# Fitting a nanobody to a helical surface of ribosomal protein uL13

A surface that mixes aromatic rings with charged groups poses a chemical dilemma. Covering the rings releases ordered water, but covering the neighbouring charges carries a cost unless the binder supplies polar partners. The target here, archaeal large ribosomal subunit protein uL13, presented such a surface, formed mostly by helices.

Target sequence: MKIIDADGAILGRLATEVSKRALEGEEIVVVNAEKTAVTGNKDQIFQKYKERYDRGSKDWGPHYPRTPDRIVKRTIKSMLPKKARGKEALKKIEVNMGIPIEYEDTEFNNLEIKYVDELRGNNYIRIEDISRYLGWS

The starting binder was a nanobody (VHH) of 116 residues: EVKLVESGGGLVQPGGSLRLSCAASGSISRFFLMGWYRQTPGKQRDLVADIFSYGSTNYGDSVKGRFTISRDNTKNTVYLQMNSLKPEDTAVYYCYGFGSRIGSYWGQGTQVTVSS

This is the structural model for those sequences.
Amino acid sequence: MKIIDADGAILGRLATEVSKRALEGEEIVVVNAEKTAVTGNKDQIFQKYKERYDRGSKDWGPHYPRTPDRIVKRTIKSMLPKKARGKEALKKIEVNMGIPIEYEDTEFNNLEIKYVDELRGNNYIRIEDISRYLGWS
Amino acid sequence: EVKLVESGGGLVQPGGSLRLSCAASGSISRFFLMGWYRQTPGKQRDLVADIFSYGSTNYGDSVKGRFTISRDNTKNTVYLQMNSLKPEDTAVYYCYGFGSRIGSYWGQGTQVTVSS
Repeated sequence: MKIIDADGAILGRLATEVSKRALEGEEIVVVNAEKTAVTGNKDQIFQKYKERYDRGSKDWGPHYPRTPDRIVKRTIKSMLPKKARGKEALKKIEVNMGIPIEYEDTEFNNLEIKYVDELRGNNYIRIEDISRYLGWS
Repeated sequence: EVKLVESGGGLVQPGGSLRLSCAASGSISRFFLMGWYRQTPGKQRDLVADIFSYGSTNYGDSVKGRFTISRDNTKNTVYLQMNSLKPEDTAVYYCYGFGSRIGSYWGQGTQVTVSS
């Protein structure tokens, strides 16, 4: 089991690595999911997520989540196979807002992925701000 | 029609202060994000500061500790208190607003000049 601190992690890079490790059989816990970052132009990011939320899923309803942990988990899920292999991998992935009590005294692992402190400038939005834009308080 | 109107720009000596204001005109929903960008000739607009409707703020590295952003949600107005001004702060300052039902808006810009 590996505990990954998502604070400052770039969402796409985090999701790719977490999904890969889960497919290999690792149990992964993500903490501070609300602090995960999406890079790009702020307006375009907000519009992209709003369109996803408003359009919903293939069932024509609002199925896209608005809470930070569910947005991050949905992004990871999108990188997994839809069949049984992917469903089993998804069960190995836990995504949390903040740091749950059971993990407060644990050492966290950083992934070998890009973090926002490696970026020049402020062209990113944290998932918590996207969630609030979608109506989560 | 929605317009963002800046005020408070001008000429100031190094070490001085200015307060910029930007008000939305027209009947509109509250902006989710408001802020200030600045631009010098030949360069792209750089973030100075922005503030979400729930109070969370972001600052550009060169202005942290010297500038303070605030907003009045009932008036759709954003303010920038600029202290300890330097010649490097000379630029056109643009007000910016974004909201889910109204989109993105930019002000016309106001000149800030820091010179002795």

All structures and binding changes described here were computed, not observed. Residues are numbered sequentially along each chain, without an antibody numbering scheme. Each design was made from the best one so far, called the reference, and compared with it.

In the starting model, the nanobody's three binding loops (CDR1, CDR2 and CDR3) contributed F32, F52 and F98, respectively, to a cluster around target F46. Nearby, binder D50 paired with target K42, binder Y54 and S104 made hydrogen bonds to target D129 and D43, respectively, and framework residue L47 rested against target N122.

## CDR2 and the neighbouring aromatic residues

The first design, F52->L/Y54->M, gave much poorer predicted binding. In the reference, binder F52 lay against target F46 and D129, while binder Y54 hydrogen-bonded to D129 and leaned on target R132. The substitutions removed both CDR2 rings and the tyrosine hydroxyl, and the binder could no longer be placed reliably. This design alone could not divide the loss between them.

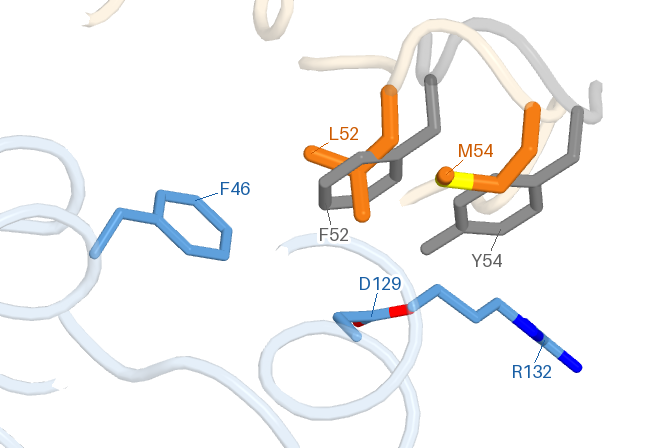
F52->L/Y54->M is shown near target F46, D129 and R132, with old side chains gray, new ones orange and target residues blue. Here and below, any dashes link polar atoms that lie close in one sampled model; the description keeps to bonds found in a majority of the models.

Introducing D50->W sharply lowered the predicted affinity. Binder D50, in CDR2, had formed a salt bridge with target K42. Tryptophan is uncharged and far larger, so it probably both deprived the lysine of a partner and crowded the site, although no dependable complex emerged to show this.

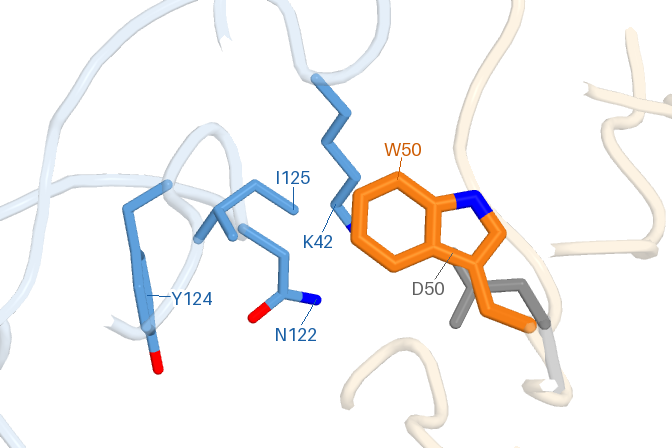
D50->W is superimposed on the reference pose beside target K42, N122, Y124 and I125.

As a result of F52->L alone, computed affinity decreased. The phenylalanine had touched target F46 and D129, and with leucine the binding geometry became uncertain. In this background, the smaller, branched side chain may have supported the contact less well. The loss was milder than with F52->L/Y54->M, suggesting that the methionine had added a penalty.

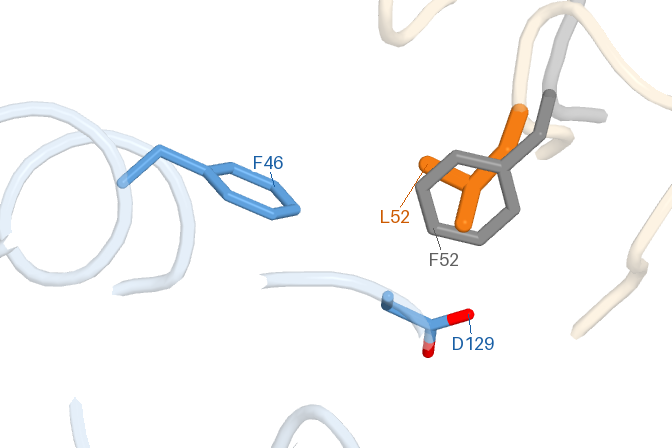
F52->L is shown with target F46 and D129.

The pair F32->Y/Y54->Q rendered the modelled binder much less sticky toward the target. Binder F32 had nestled among target F46, R132 and Y133, where an added hydroxyl might be hard to accommodate. Glutamine at binder position 54 could in principle still hydrogen-bond to target D129, but offered no ring to R132. Without a credible pose, neither explanation could be checked.

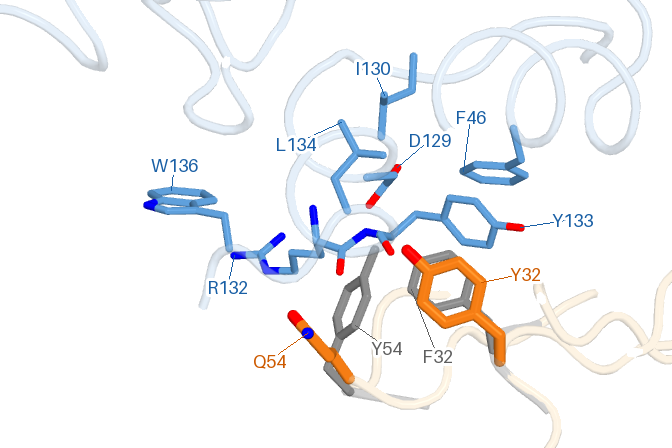
F32->Y/Y54->Q is overlaid on the reference pose among target residues including F46, D129, R132 and Y133.

Given Y96->Q, the binder was expected to bind far worse. Binder Y96, at the base of CDR3, only grazed target D43 in the reference, so its direct contact did not explain the size of the loss or the lack of a settled pose. The ring may have helped to support the loop.

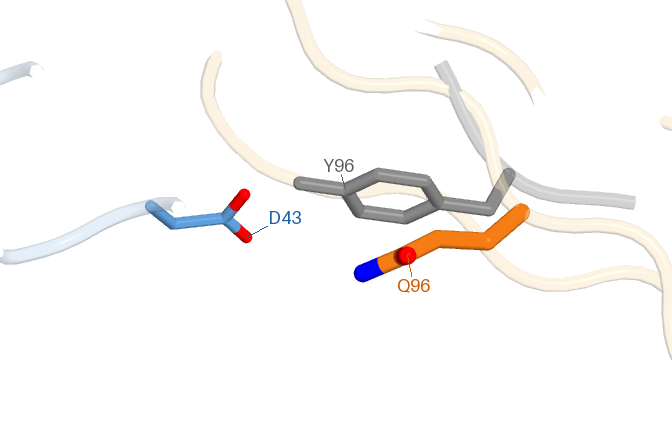
Y96->Q is shown next to target D43.

The verdict on Y54->Q alone was much poorer predicted binding, again with no reliable placement. This substitution was therefore damaging even without F32->Y, whose own effect remained unknown. Tyrosine holds a hydroxyl on a rigid, flat ring, which let it reach target D129 while lying against target R132. Neither flexible glutamine nor methionine seemed able to fill both roles.

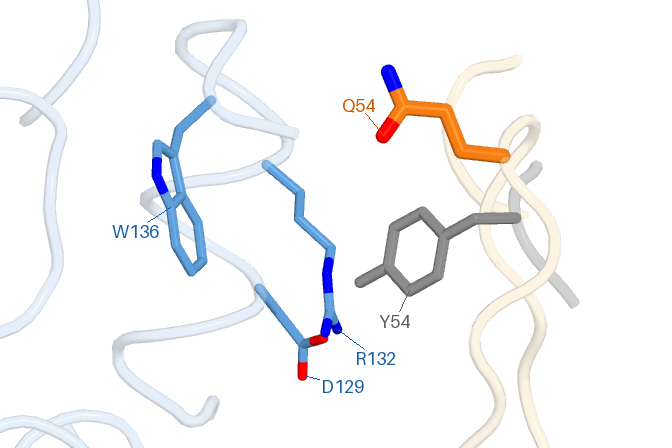
Y54->Q is shown with target D129, R132 and W136.

## The CDR3 loop and peripheral positions

Introducing N58->S/G99->S greatly lowered the computed affinity. Neither binder N58 in CDR2 nor G99 in CDR3 had a persistent contact with the target, and the new complex was poorly defined, so contacts offered no explanation. Glycine permits backbone angles that other residues resist, making a change in loop shape one possibility, but N58->S could also have contributed.

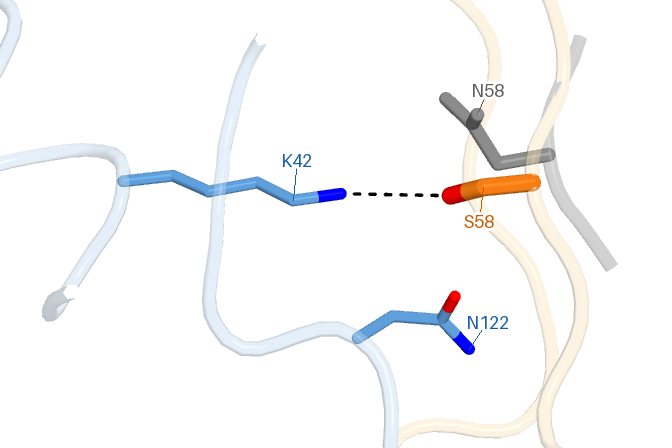
N58->S is shown near target K42 and N122.

With G99->R, predicted affinity fell steeply. The glycine had no stable target contact to lose, yet the arginine variant found no convincing binding mode. This single substitution implicated binder position 99 itself, perhaps because a side chain there disturbed the presentation of its neighbours F98 and S100.

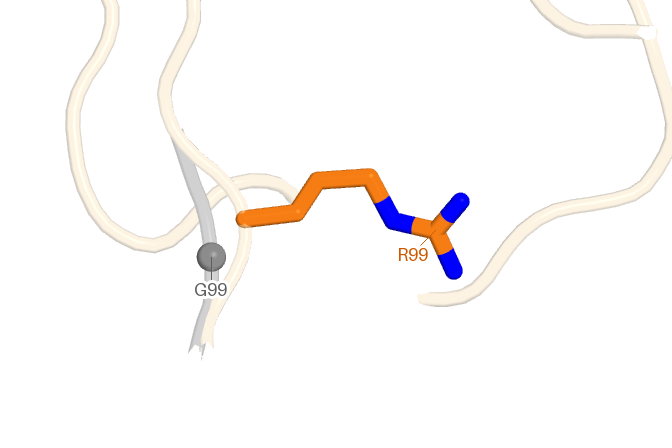
G99->R is shown with no target residue close enough to draw.

The combination L33->N/G99->V made the binder less sticky in the prediction and left its placement in doubt. Binder L33, in CDR1, had lightly brushed target K42 and F46. Asparagine put a polar amide near that aromatic patch, while β-branched valine would restrict the CDR3 backbone. Either could have been responsible.

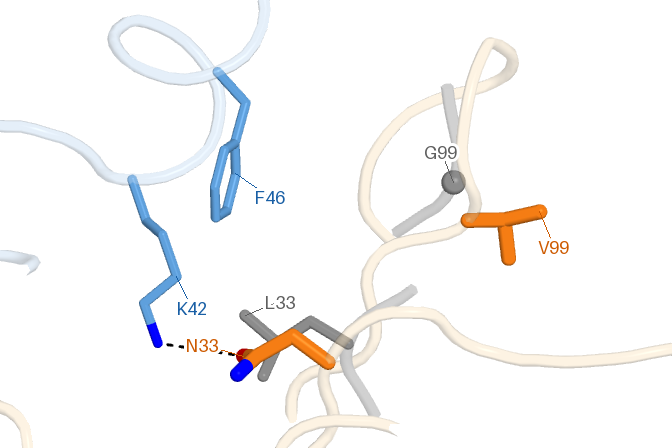
L33->N/G99->V is shown with target K42 and F46.

Given S100->V, the binder was predicted to bind much worse. Binder S100 had sat against target Y133. Although valine might seem a natural partner for a ring, no trustworthy pose resulted, suggesting that the position needed polarity or tolerated β-branching poorly. The starting design remained the reference.

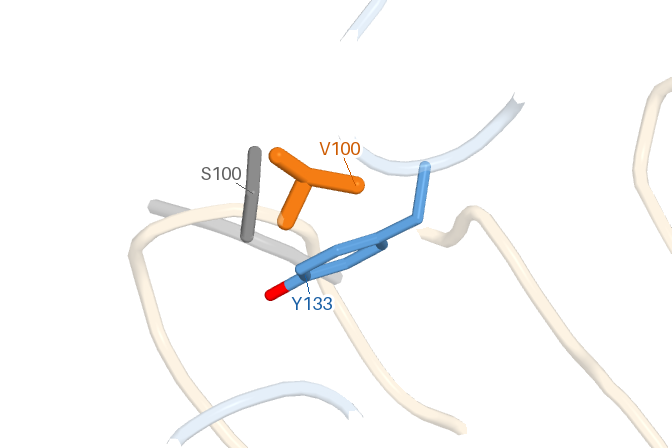
S100->V is laid onto the reference pose beside target Y133.

## The charged rim and the aromatic patch

The result of S56->R was improved predicted binding. Binder S56, in CDR2, had made no lasting contact, whereas the longer arginine reached target D129 and formed a salt bridge. It also came close to the like charge of target R126, but the attraction apparently outweighed that repulsion. This design became the reference, and R56 was carried forward.

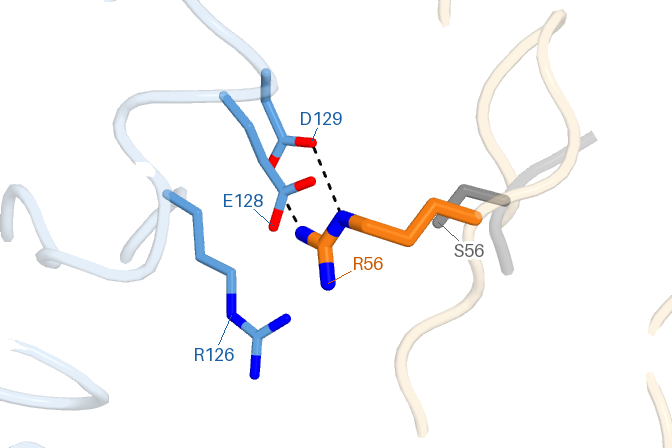
S56->R is shown with target R126, E128 and D129.

Introducing F98->L into the new reference lowered its modelled affinity. Binder F98 had spanned target D43, F46 and Y133, of which leucine retained only F46. A hydrogen bond appeared elsewhere, from the backbone of binder Y59 to target N122, but did not make up the difference. The breadth of the ring evidently mattered as well as its hydrophobicity.

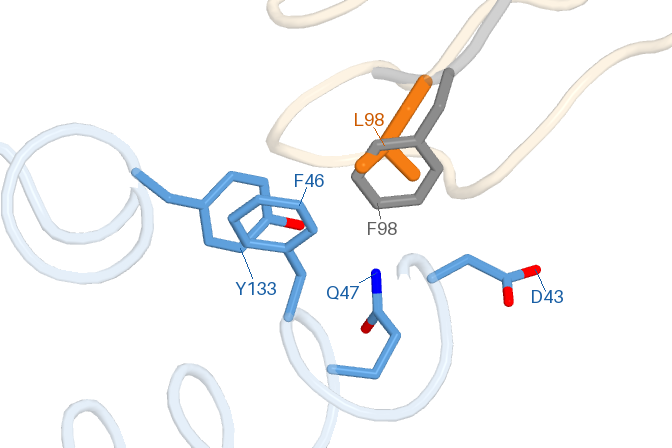
F98->L is shown among target D43, F46, Q47 and Y133.

As a result of F32->K/Y59->V, computed affinity decreased greatly, and the binder had no well-defined position. Lysine placed a charge where binder F32 had met target F46, R132 and Y133, risking both a burial penalty and repulsion from the arginine. Binder Y59 had only skimmed target N122. The contacts made F32->K the likelier cause, but the substitutions were not tested separately.

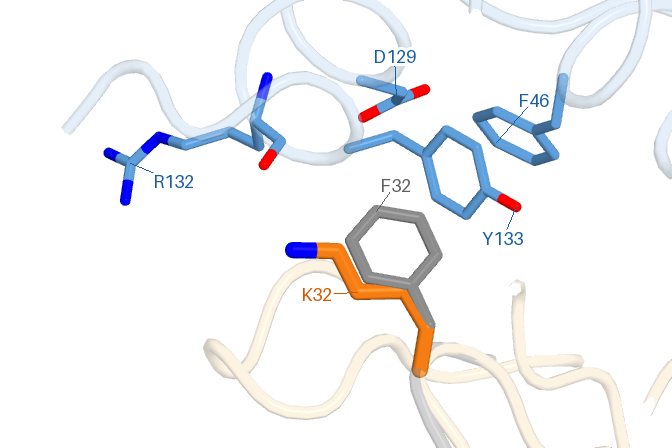
F32->K is superimposed on the reference pose with target F46, D129, R132 and Y133.

The pair F52->L/S100->D rendered the modelled binder stickier toward the target. Binder D100 kept the serine's contact with target Y133 and added a salt bridge to target K50, while binder L52 lay against target F46 and D129 as phenylalanine had. Elsewhere, binder L33 settled against target K42, and binder R56 gained packing and a salt bridge with target E128.

Because F52->L had been unfavourable in the starting design, the aspartate was a plausible source of the gain. However, S100->D was never tested alone, and R56 might have changed how well leucine fitted. Both substitutions joined R56 in the new reference.

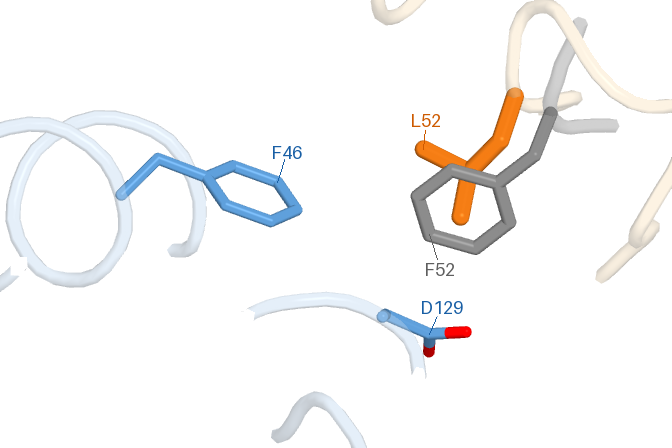
F52->L is shown beside target F46 and D129.

Given F98->D, this reference was expected to bind far worse. Binder F98 now contacted target Q47 as well as D43, F46 and Y133. Aspartate removed that broad nonpolar surface and would have brought a negative charge near target D43, and no reliable complex was obtained. Together with the milder loss from leucine, this suggested a need for both size and nonpolar character.

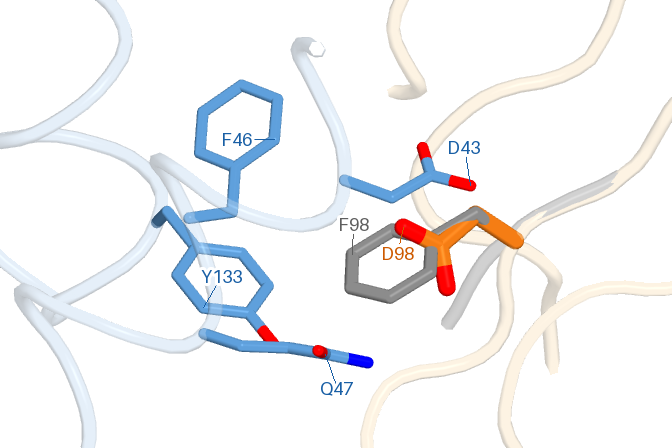
F98->D is overlaid on the reference pose with target D43, F46, Q47 and Y133.

The outcome of G99->Y was much poorer predicted binding. Binder G99 had made glancing contact with target Y133, and the tyrosine found no consistent partner. Binder D100 gained a hydrogen bond to target Y133, and binder R101 a salt bridge to target D54, so the contacts did not account for the loss. Serine, arginine, valine and tyrosine at position 99 had all appeared in poorer designs, consistent with a loop shape that depended on glycine.

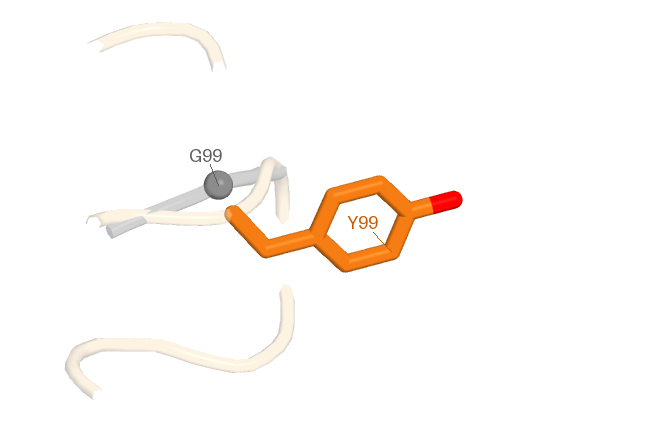
G99->Y is shown without target residues, none being near enough to draw.

Introducing L33->V/Y54->E sharply lowered the predicted affinity and left the pose unresolved. Valine shortened the side chain that had rested on target K42. Glutamate removed the ring that had lain against target D129 and R132, and replaced a hydrogen-bond donor to D129 with a like charge. The earlier loss with Y54->Q pointed toward position 54, although a cost from L33->V could not be excluded.

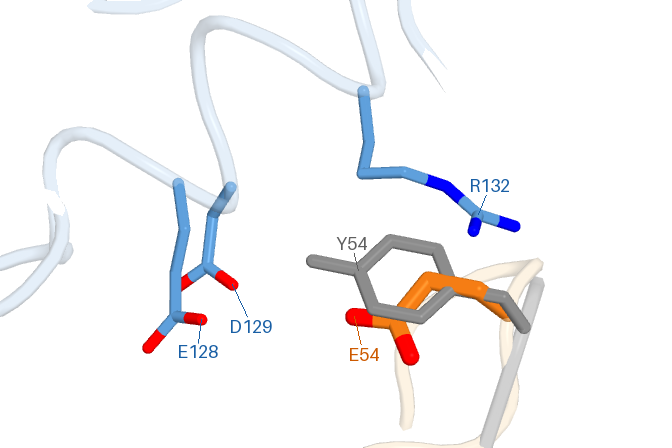
Y54->E is laid onto the reference pose near target E128, D129 and R132.

## The assembled interface

The best design overall carried F52->L/S56->R/S100->D: EVKLVESGGGLVQPGGSLRLSCAASGSISRFFLMGWYRQTPGKQRDLVADILSYGRTNYGDSVKGRFTISRDNTKNTVYLQMNSLKPEDTAVYYCYGFGDRIGSYWGQGTQVTVSS

It was predicted to bind far better than the starting nanobody, with moderate confidence in the modelled interface. Some unchanged residues also engaged the target more closely than at the start. Binder Y96 lay against target D43 and hydrogen-bonded to it, while binder N58 and the backbone of Y59 joined L47 around target N122.

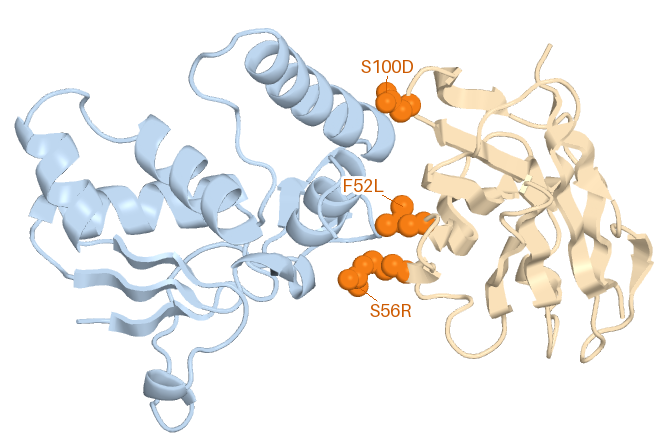
The final complex is shown with the target pale blue, the binder pale orange and side chains that differ from the start as orange spheres.

## What this target wants from a binder

The predictions favoured a nonpolar centre surrounded by matched polar groups. Phenylalanines at binder positions 32 and 98 covered target F46 and Y133, and tyrosines at 54 and 96 supplied rings and hydrogen bonds to target D129 and D43, respectively. Binder position 52 held a hydrophobic side chain, with leucine succeeding only in the company of R56 and D100.

At the rim, the favoured design set binder D50 against target K42, binder R56 against target E128 and D129, and binder D100 against target K50. The predictions argued against shrinking F98, placing charges in the aromatic centre, removing either of those tyrosines, or putting tryptophan at binder position 50 or valine at 100. They also favoured keeping glycine at binder position 99, even though it scarcely met the target.